User: The target is methionine--tRNA ligase: MPLPEINLEDFQKIDLRVGEILAVERLEGTNKLLVLQVNLGDEERTLVAGLAPYYSPEEMVGKKIIVLANLKPANIRGIKSQGMLLAADDGQGTVSFLTLNRDMPPGSKVR

The starting antibody Fv, with its heavy chain (HC) and light chain (LC) each numbered sequentially, is: VH: QVQLQQSGAELSKPGASVKMSCKASGYTSIIYQFHWIKQRPGQGLEWIGYIRIFSGQTEYNQNFKDKATLTADKSSSTAYMELSSLTSEDSAVYYCARLKYSIDYWGQGTTLTVSS VL: DIQLTQSPSSLAVSAGDNVTMSCKSSQSLKDKFDGGNSLAWYQQKPGQSPKLLIYWGYTRYSGVPDRFTGSGSGTDFTLTISRVQVEDLAIYYCHQAYSTNTFGGGTKLEIK

Predicted starting complex, target first:
Amino acid sequence: MPLPEINLEDFQKIDLRVGEILAVERLEGTNKLLVLQVNLGDEERTLVAGLAPYYSPEEMVGKKIIVLANLKPANIRGIKSQGMLLAADDGQGTVSFLTLNRDMPPGSKVR
Amino acid sequence: QVQLQQSGAELSKPGASVKMSCKASGYTSIIYQFHWIKQRPGQGLEWIGYIRIFSGQTEYNQNFKDKATLTADKSSSTAYMELSSLTSEDSAVYYCARLKYSIDYWGQGTTLTVSS
Amino acid sequence: DIQLTQSPSSLAVSAGDNVTMSCKSSQSLKDKFDGGNSLAWYQQKPGQSPKLLIYWGYTRYSGVPDRFTGSGSGTDFTLTISRVQVEDLAIYYCHQAYSTNTFGGGTKLEIK
Repeated sequence: MPLPEINLEDFQKIDLRVGEILAVERLEGTNKLLVLQVNLGDEERTLVAGLAPYYSPEEMVGKKIIVLANLKPANIRGIKSQGMLLAADDGQGTVSFLTLNRDMPPGSKVR
Repeated sequence: QVQLQQSGAELSKPGASVKMSCKASGYTSIIYQFHWIKQRPGQGLEWIGYIRIFSGQTEYNQNFKDKATLTADKSSSTAYMELSSLTSEDSAVYYCARLKYSIDYWGQGTTLTVSS
Repeated sequence: DIQLTQSPSSLAVSAGDNVTMSCKSSQSLKDKFDGGNSLAWYQQKPGQSPKLLIYWGYTRYSGVPDRFTGSGSGTDFTLTISRVQVEDLAIYYCHQAYSTNTFGGGTKLEIK
């Protein structure tokens, strides 16, 4: 049931950063997709996330998130997604994206 | 009600540069990519690249990365394309087009003639 | 880069005929997130800018007559025009946005 153990060096391969949501729009014609513009400090990125059932665009703008920044980019419905927002899922219809209990600048490393 | 207004026809000499514009009237969104597409007389459509006006982010067709430079002015909702080191091969109609989910709205085109 | 191969390069039909044209991709255009296909079809009438007909493989753009139908998935896509009309004289292009952007070479439709 649990995933296999990994070494610390395996975790060190993933680049997690604090992001700030600058703008959010629904991708019309889909049930689940939001398009996010995210500030990572030195750059801005576009993320596509399956959060539309759980969040309105208005409530997400300005929030801090945790971004997997070194995921290979993928085009989703013609929109290039440059990373992944991390979220928790209880398996019972609730999804909550990860944030910070104390504020940190966009681009801060997560370890 | 979005309209793409492209700048007028250009007549240029070989070796020169030209900068053309595409003004989006109306509302802009973070989804929008503004694409540039080349079409020589009697030929097909050739993708040059795009820019996101909101962020300034660009992506280029590798064949055009040394030919075209894409910029934008967010405050005026205007995208620009500069073509450098012009040759007769650059004589074409250049379209500016908006992508929301796919390229769904095209400007009228800017005709460039490079006299040889 | 992804290559799109359209066939036939041209065809001529009578008004009222049904026509089918093909777009084949060198790689699958089906994304892993929700299975959407980043393929579109465009119509370019003589002297005009292209117009979007179909996006995401089969979704008809607003205002496009229902006689235009997109189908297929992955690497093989088809545009079908039922009961062709004289005003359908055009070159039809497919386009992918799965990885960068690519247009196909076009299929020229003539009405005899």

Expert: All structures and outcomes here come from computation, not experiment.

User: Would histidine in place of HC Ser29, glutamate in place of LC Asp34 and asparagine in place of LC Ser38 disrupt binding?

Expert: Yes, predicted binding is severely disrupted. Originally, Ser29 hydrogen-bonds to target Glu25, Asp34 forms a salt bridge with target Arg77, and Ser38 hydrogen-bonds to the backbone of target Gly78. Each replacement is larger and may not fit, but the candidate cannot be placed reliably, so the cause is uncertain.

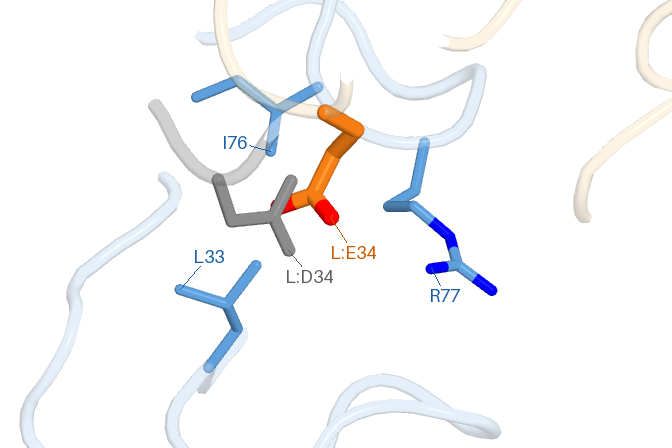
Glutamate in place of LC Asp34 near target Leu33, Ile76 and Arg77, with old side chains gray, new ones orange and target residues blue. Only one of the repeated predictions is pictured each time, with dashes for its possible hydrogen bonds; the text counts only contacts that most of the models share.

User: Is a candidate with asparagine in place of LC Asp31 and histidine in place of LC Tyr98 a stronger binder than the starting design?

Expert: Yes, it is predicted to be stronger, and becomes the template for further replacements. Asp31 only grazes the target, whereas Asn31 rests against target Ile76, perhaps because a neutral amide suits a hydrophobic neighbor. His98 keeps tyrosine's backbone hydrogen bond to target Asn75. HC Gln33 gains a bond to the target Gly78 backbone, while HC Ile30 leaves target Gln37. Neither replacement can be credited alone.

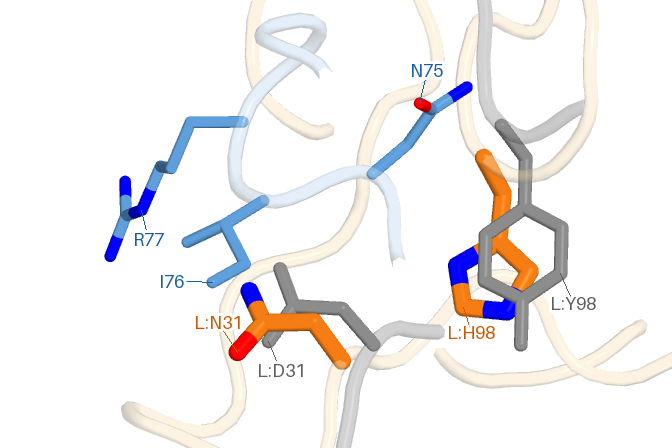
Asparagine in place of LC Asp31 and histidine in place of LC Tyr98, with target Asn75, Ile76 and Arg77.

User: Is alanine in place of LC Gly36 an upgrade over the template?

Expert: Yes, it's a predicted upgrade, and is carried forward. In this CDR-L1 position, glycine scarcely reaches target Arg77, but alanine packs against it. The added methyl probably fills a small gap, outweighing the loss of contact between HC Tyr101 and target Leu27.

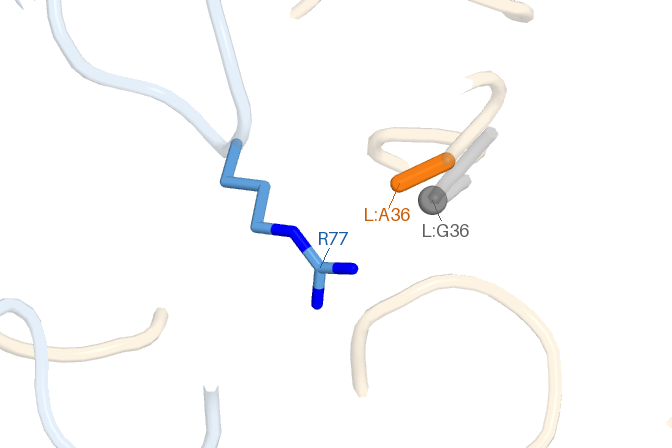
Alanine in place of LC Gly36, with target Arg77.

User: If the template acquires histidine in place of both HC Tyr50 and HC Tyr101, which way would binding move?

Expert: Sharply downward, by prediction. Tyr101, in CDR-H3, packs against target Glu28 and hydrogen-bonds to it, while His101 only brushes it. Position 50 goes from grazing target Lys80 to no stable contact. HC Lys100 gains packing on Glu28, but HC Arg52 loses its bond to target Gln37. Weaker contact at 101 is a plausible contributor.

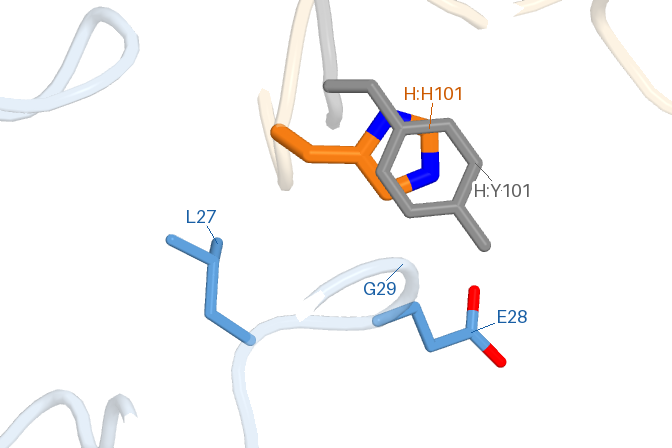
Histidine in place of HC Tyr101, with target Leu27, Glu28 and Gly29.

User: Would glutamate in place of HC Gln57, leucine in place of LC Phe33 and tyrosine in place of LC His98 disrupt binding?

Expert: Yes, modelled binding falls steeply. Phe33 lies across target Leu33, Ala49, Gly50 and Ile76. Leucine trades Ala49 and Gly50 for target Val48, and may fill this hydrophobic patch less well than a flat ring. Position 57 stays marginal and 98 keeps its backbone bond, though either could contribute.

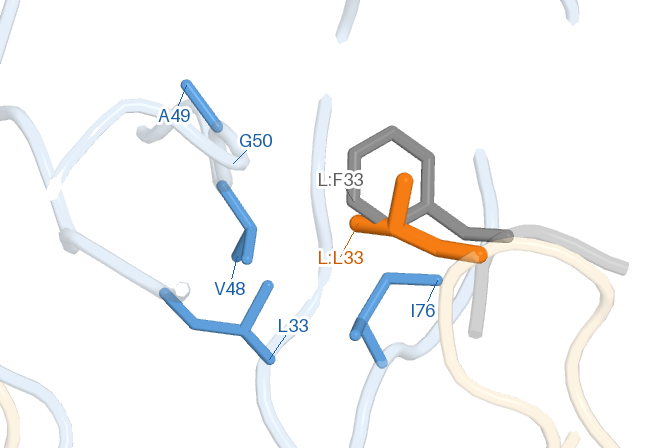
Leucine in place of LC Phe33, with target Leu33, Val48, Ala49, Gly50 and Ile76.

User: Is a candidate with glutamate in place of LC Asp34 and leucine in place of LC His98 stronger than the template?

Expert: No, it is predicted to be far weaker, with no dependable binding arrangement. Glutamate keeps the charge that pairs Asp34 with target Arg77, so its extra length may matter. However, leucine at 98, whose backbone bonds to target Asn75 in the template, could also be responsible.

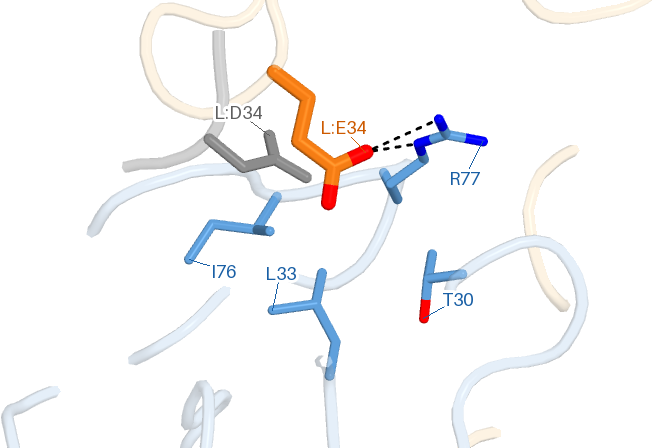
Glutamate in place of LC Asp34, with target Thr30, Leu33, Ile76 and Arg77.

User: Are histidine in place of HC Ile31, arginine in place of LC Ser38 and asparagine in place of LC Ala97 an upgrade?

Expert: No, they are a major predicted downgrade, and the candidate's placement is unclear. In the template, Ile31 covers target Glu25, Leu27 and Val35, while Ser38 and the Ala97 backbone bond to target Gly78 and Asn75 respectively. Histidine may be too polar for that patch, and arginine could repel target Arg77.

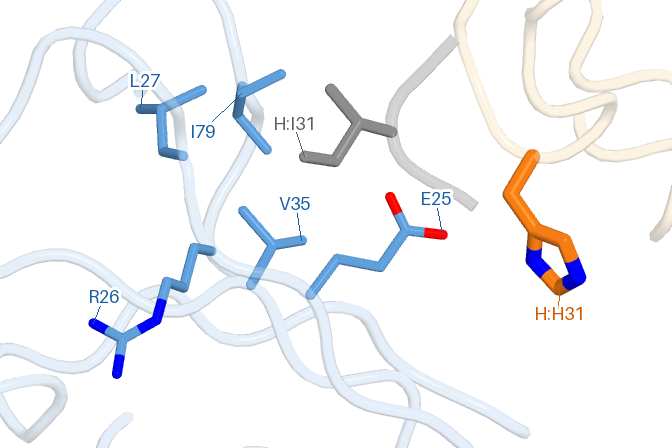
Histidine in place of HC Ile31, overlaid on the template's pose, with target Glu25, Arg26, Leu27, Val35 and Ile79.

User: Suppose the template gains aspartate in place of HC Tyr101, tyrosine in place of LC Phe33 and serine in place of LC Asp34. Where would binding go?

Expert: Far downward, most likely, and no convincing complex emerges. Aspartate puts a negative charge where Tyr101 meets target Glu28, tyrosine brings a hydroxyl to Phe33's hydrophobic patch, and serine cannot form the salt bridge with target Arg77. Any of these could hurt.

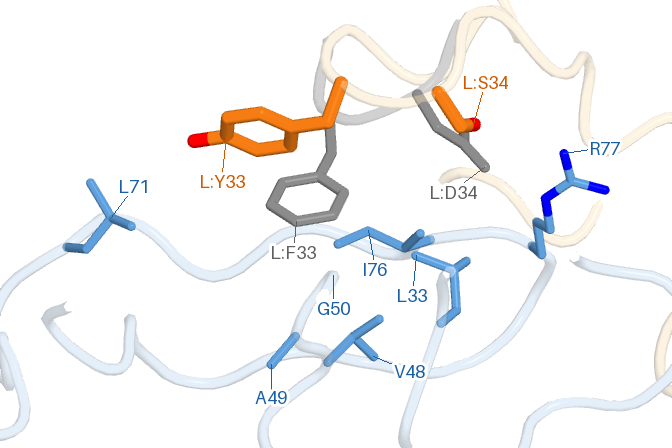
Tyrosine in place of LC Phe33 and serine in place of LC Asp34, overlaid on the template's pose, with target Leu33, Val48, Ala49, Gly50, Leu71, Ile76 and Arg77.

User: Would tyrosine in place of HC Phe54, threonine in place of LC Ser38 and phenylalanine in place of LC His98 disrupt binding?

Expert: Yes, predicted binding is weakened. Position 54 still packs against target Gln37, and 98 keeps its backbone bond. Thr38 swaps serine's bond to target Gly78 for packing on target Arg77, and LC Asn31 gains a bond to the target Asn75 backbone. These contacts don't clearly explain the decline.

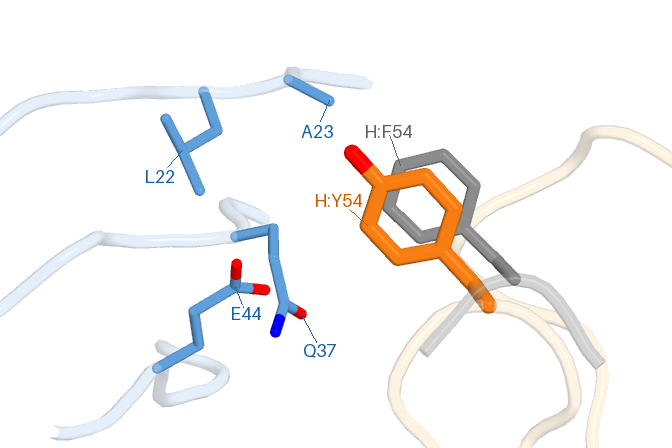
Tyrosine in place of HC Phe54, with target Leu22, Ala23, Gln37 and Glu44.

User: Does glycine in place of LC Thr100 make a stronger binder than the template?

Expert: No, a much weaker one is predicted. Both residues only skim target Asn75, and HC Tyr101 even regains target Leu27, so the contacts offer no explanation. Glycine may make CDR-L3 too flexible.

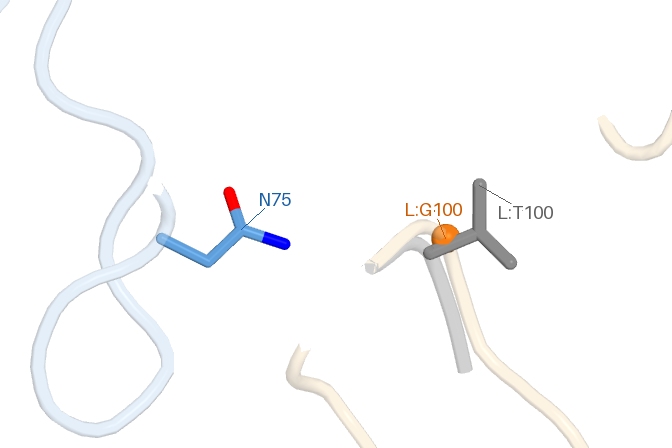
Glycine in place of LC Thr100, with target Asn75.

User: Is aspartate in place of LC Trp56 an upgrade?

Expert: No, it's a large computed downgrade. Tryptophan, in CDR-L2, spreads over target Gly29, Thr30 and Arg77. Aspartate gives up that packing for a salt bridge to Arg77. HC Tyr101 and LC Ser38 also lose their hydrogen bonds, and LC Asn31 leaves target Ile76. The broad ring seems to support the surrounding interface in a way a charge pair cannot.

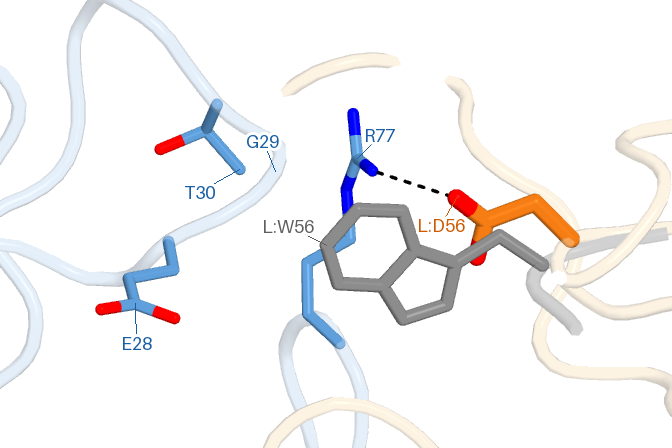
Aspartate in place of LC Trp56, with target Glu28, Gly29, Thr30 and Arg77.

User: If the template takes arginine in place of HC Ile30, isoleucine in place of HC Lys100 and lysine in place of HC Tyr101, which way would binding move?

Expert: Steeply downward, the predictions say, with no trustworthy fit. Ile30 nestles against target Ala23, Val24, Glu25 and Val35, a largely hydrophobic surface that may not suit arginine. Isoleucine cannot make Lys100's salt bridge to target Glu28, and a lysine at 101, where tyrosine also engages Glu28, does not rescue the combination.

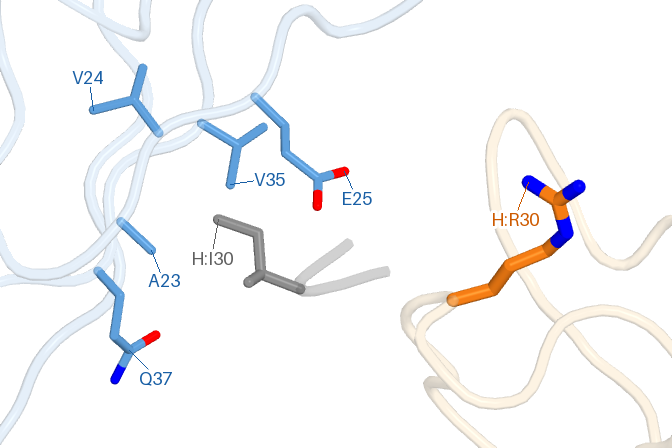
Arginine in place of HC Ile30, overlaid on the template's pose, with target Ala23, Val24, Glu25, Val35 and Gln37.

User: Would isoleucine in place of HC Ser55 disrupt binding?

Expert: No, predicted binding looks undisturbed, and the template stays as it is. Isoleucine packs against target Gln37, which serine hardly reaches, but neighboring HC Arg52 and Phe54 lose their contacts with it. The gain and losses apparently cancel.

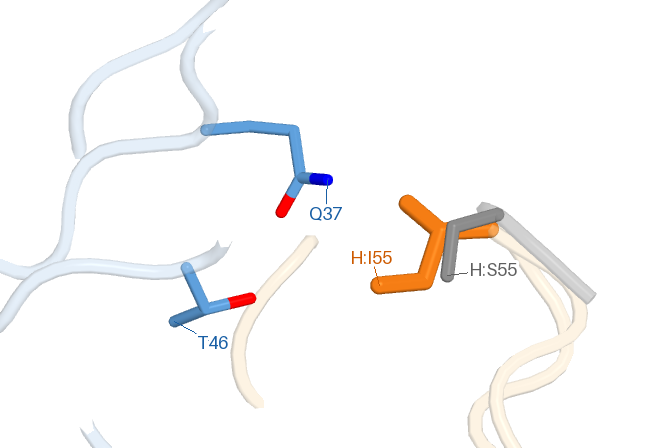
Isoleucine in place of HC Ser55, with target Gln37 and Thr46.

User: Is a candidate with tyrosine in place of HC Ile30, glutamine in place of HC Arg52 and tyrosine in place of LC Ser38 a stronger binder?

Expert: No, it is expected to be far weaker, and its position on the target is unresolved. The rings may crowd the sites that Ile30 and Ser38 occupy, and glutamine may be too short for Arg52's hydrogen bonds to target Gln37 and Thr46.

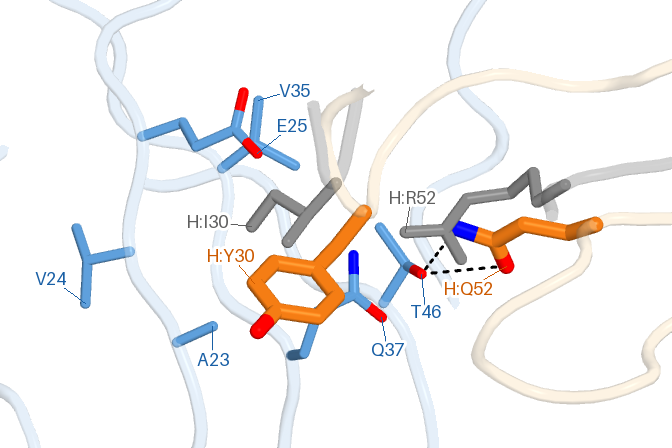
Tyrosine in place of HC Ile30 and glutamine in place of HC Arg52, with target Ala23, Val24, Glu25, Val35, Gln37 and Thr46.

User: Are asparagine in place of HC Ser55, leucine in place of HC Tyr101 and threonine in place of LC Ser38 an upgrade?

Expert: Yes, they are a predicted upgrade, and all are kept. Leu101 packs against target Glu28 without tyrosine's hydrogen bond, suggesting that bond is dispensable. Thr38 again exchanges the target Gly78 bond for packing on target Arg77. Position 55 stays peripheral, and LC Asn31 loses target Ile76. Since Thr38 also appears in a weaker candidate, the credit goes to the combination.

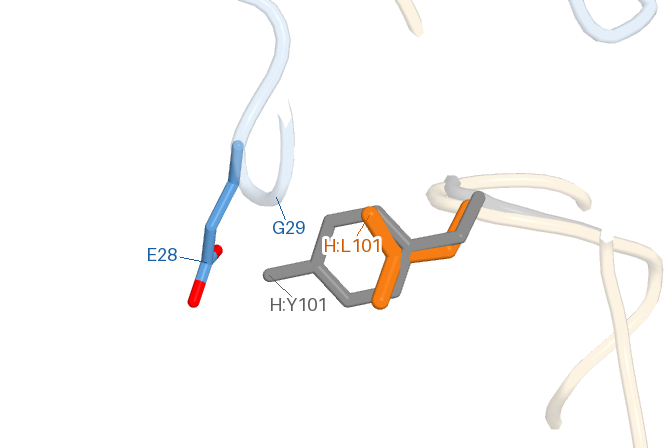
Leucine in place of HC Tyr101, with target Glu28 and Gly29.

User: Which design is best overall, and what does this target want?

Expert: That last candidate is best, with a confidently modelled interface and far better predicted binding than the start. It carries HC Asn55 and Leu101, and LC Asn31, Ala36, Thr38 and His98: VH: QVQLQQSGAELSKPGASVKMSCKASGYTSIIYQFHWIKQRPGQGLEWIGYIRIFNGQTEYNQNFKDKATLTADKSSSTAYMELSSLTSEDSAVYYCARLKLSIDYWGQGTTLTVSS VL: DIQLTQSPSSLAVSAGDNVTMSCKSSQSLKNKFDGANTLAWYQQKPGQSPKLLIYWGYTRYSGVPDRFTGSGSGTDFTLTISRVQVEDLAIYYCHQAHSTNTFGGGTKLEIK

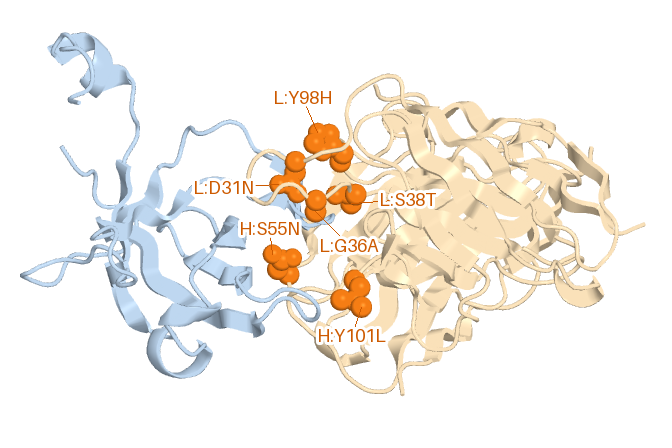
The whole final complex, with the target pale blue, the binder pale orange and side chains that differ from the start as orange spheres.

The predictions favor surrounding target Arg77 with a broad ring at LC 56, aspartate at LC 34 and small packing residues at LC 36 and 38. They favor hydrophobic side chains at HC 30 and 31 over target Val35 and its neighbors, and phenylalanine at LC 33 against target Leu33, Ala49 and Ile76. Target Glu28 suits a positive charge at HC 100 with leucine or tyrosine at HC 101, while HC Arg52 supplies hydrogen bonds to target Gln37 and Thr46.

The clearest things to avoid are aspartate at LC 56 and glycine at LC 100. Bulky residues at LC 38, charge at HC 30 or 101, and replacing LC Asp34 also look unfavorable, though that evidence comes only from combined replacements.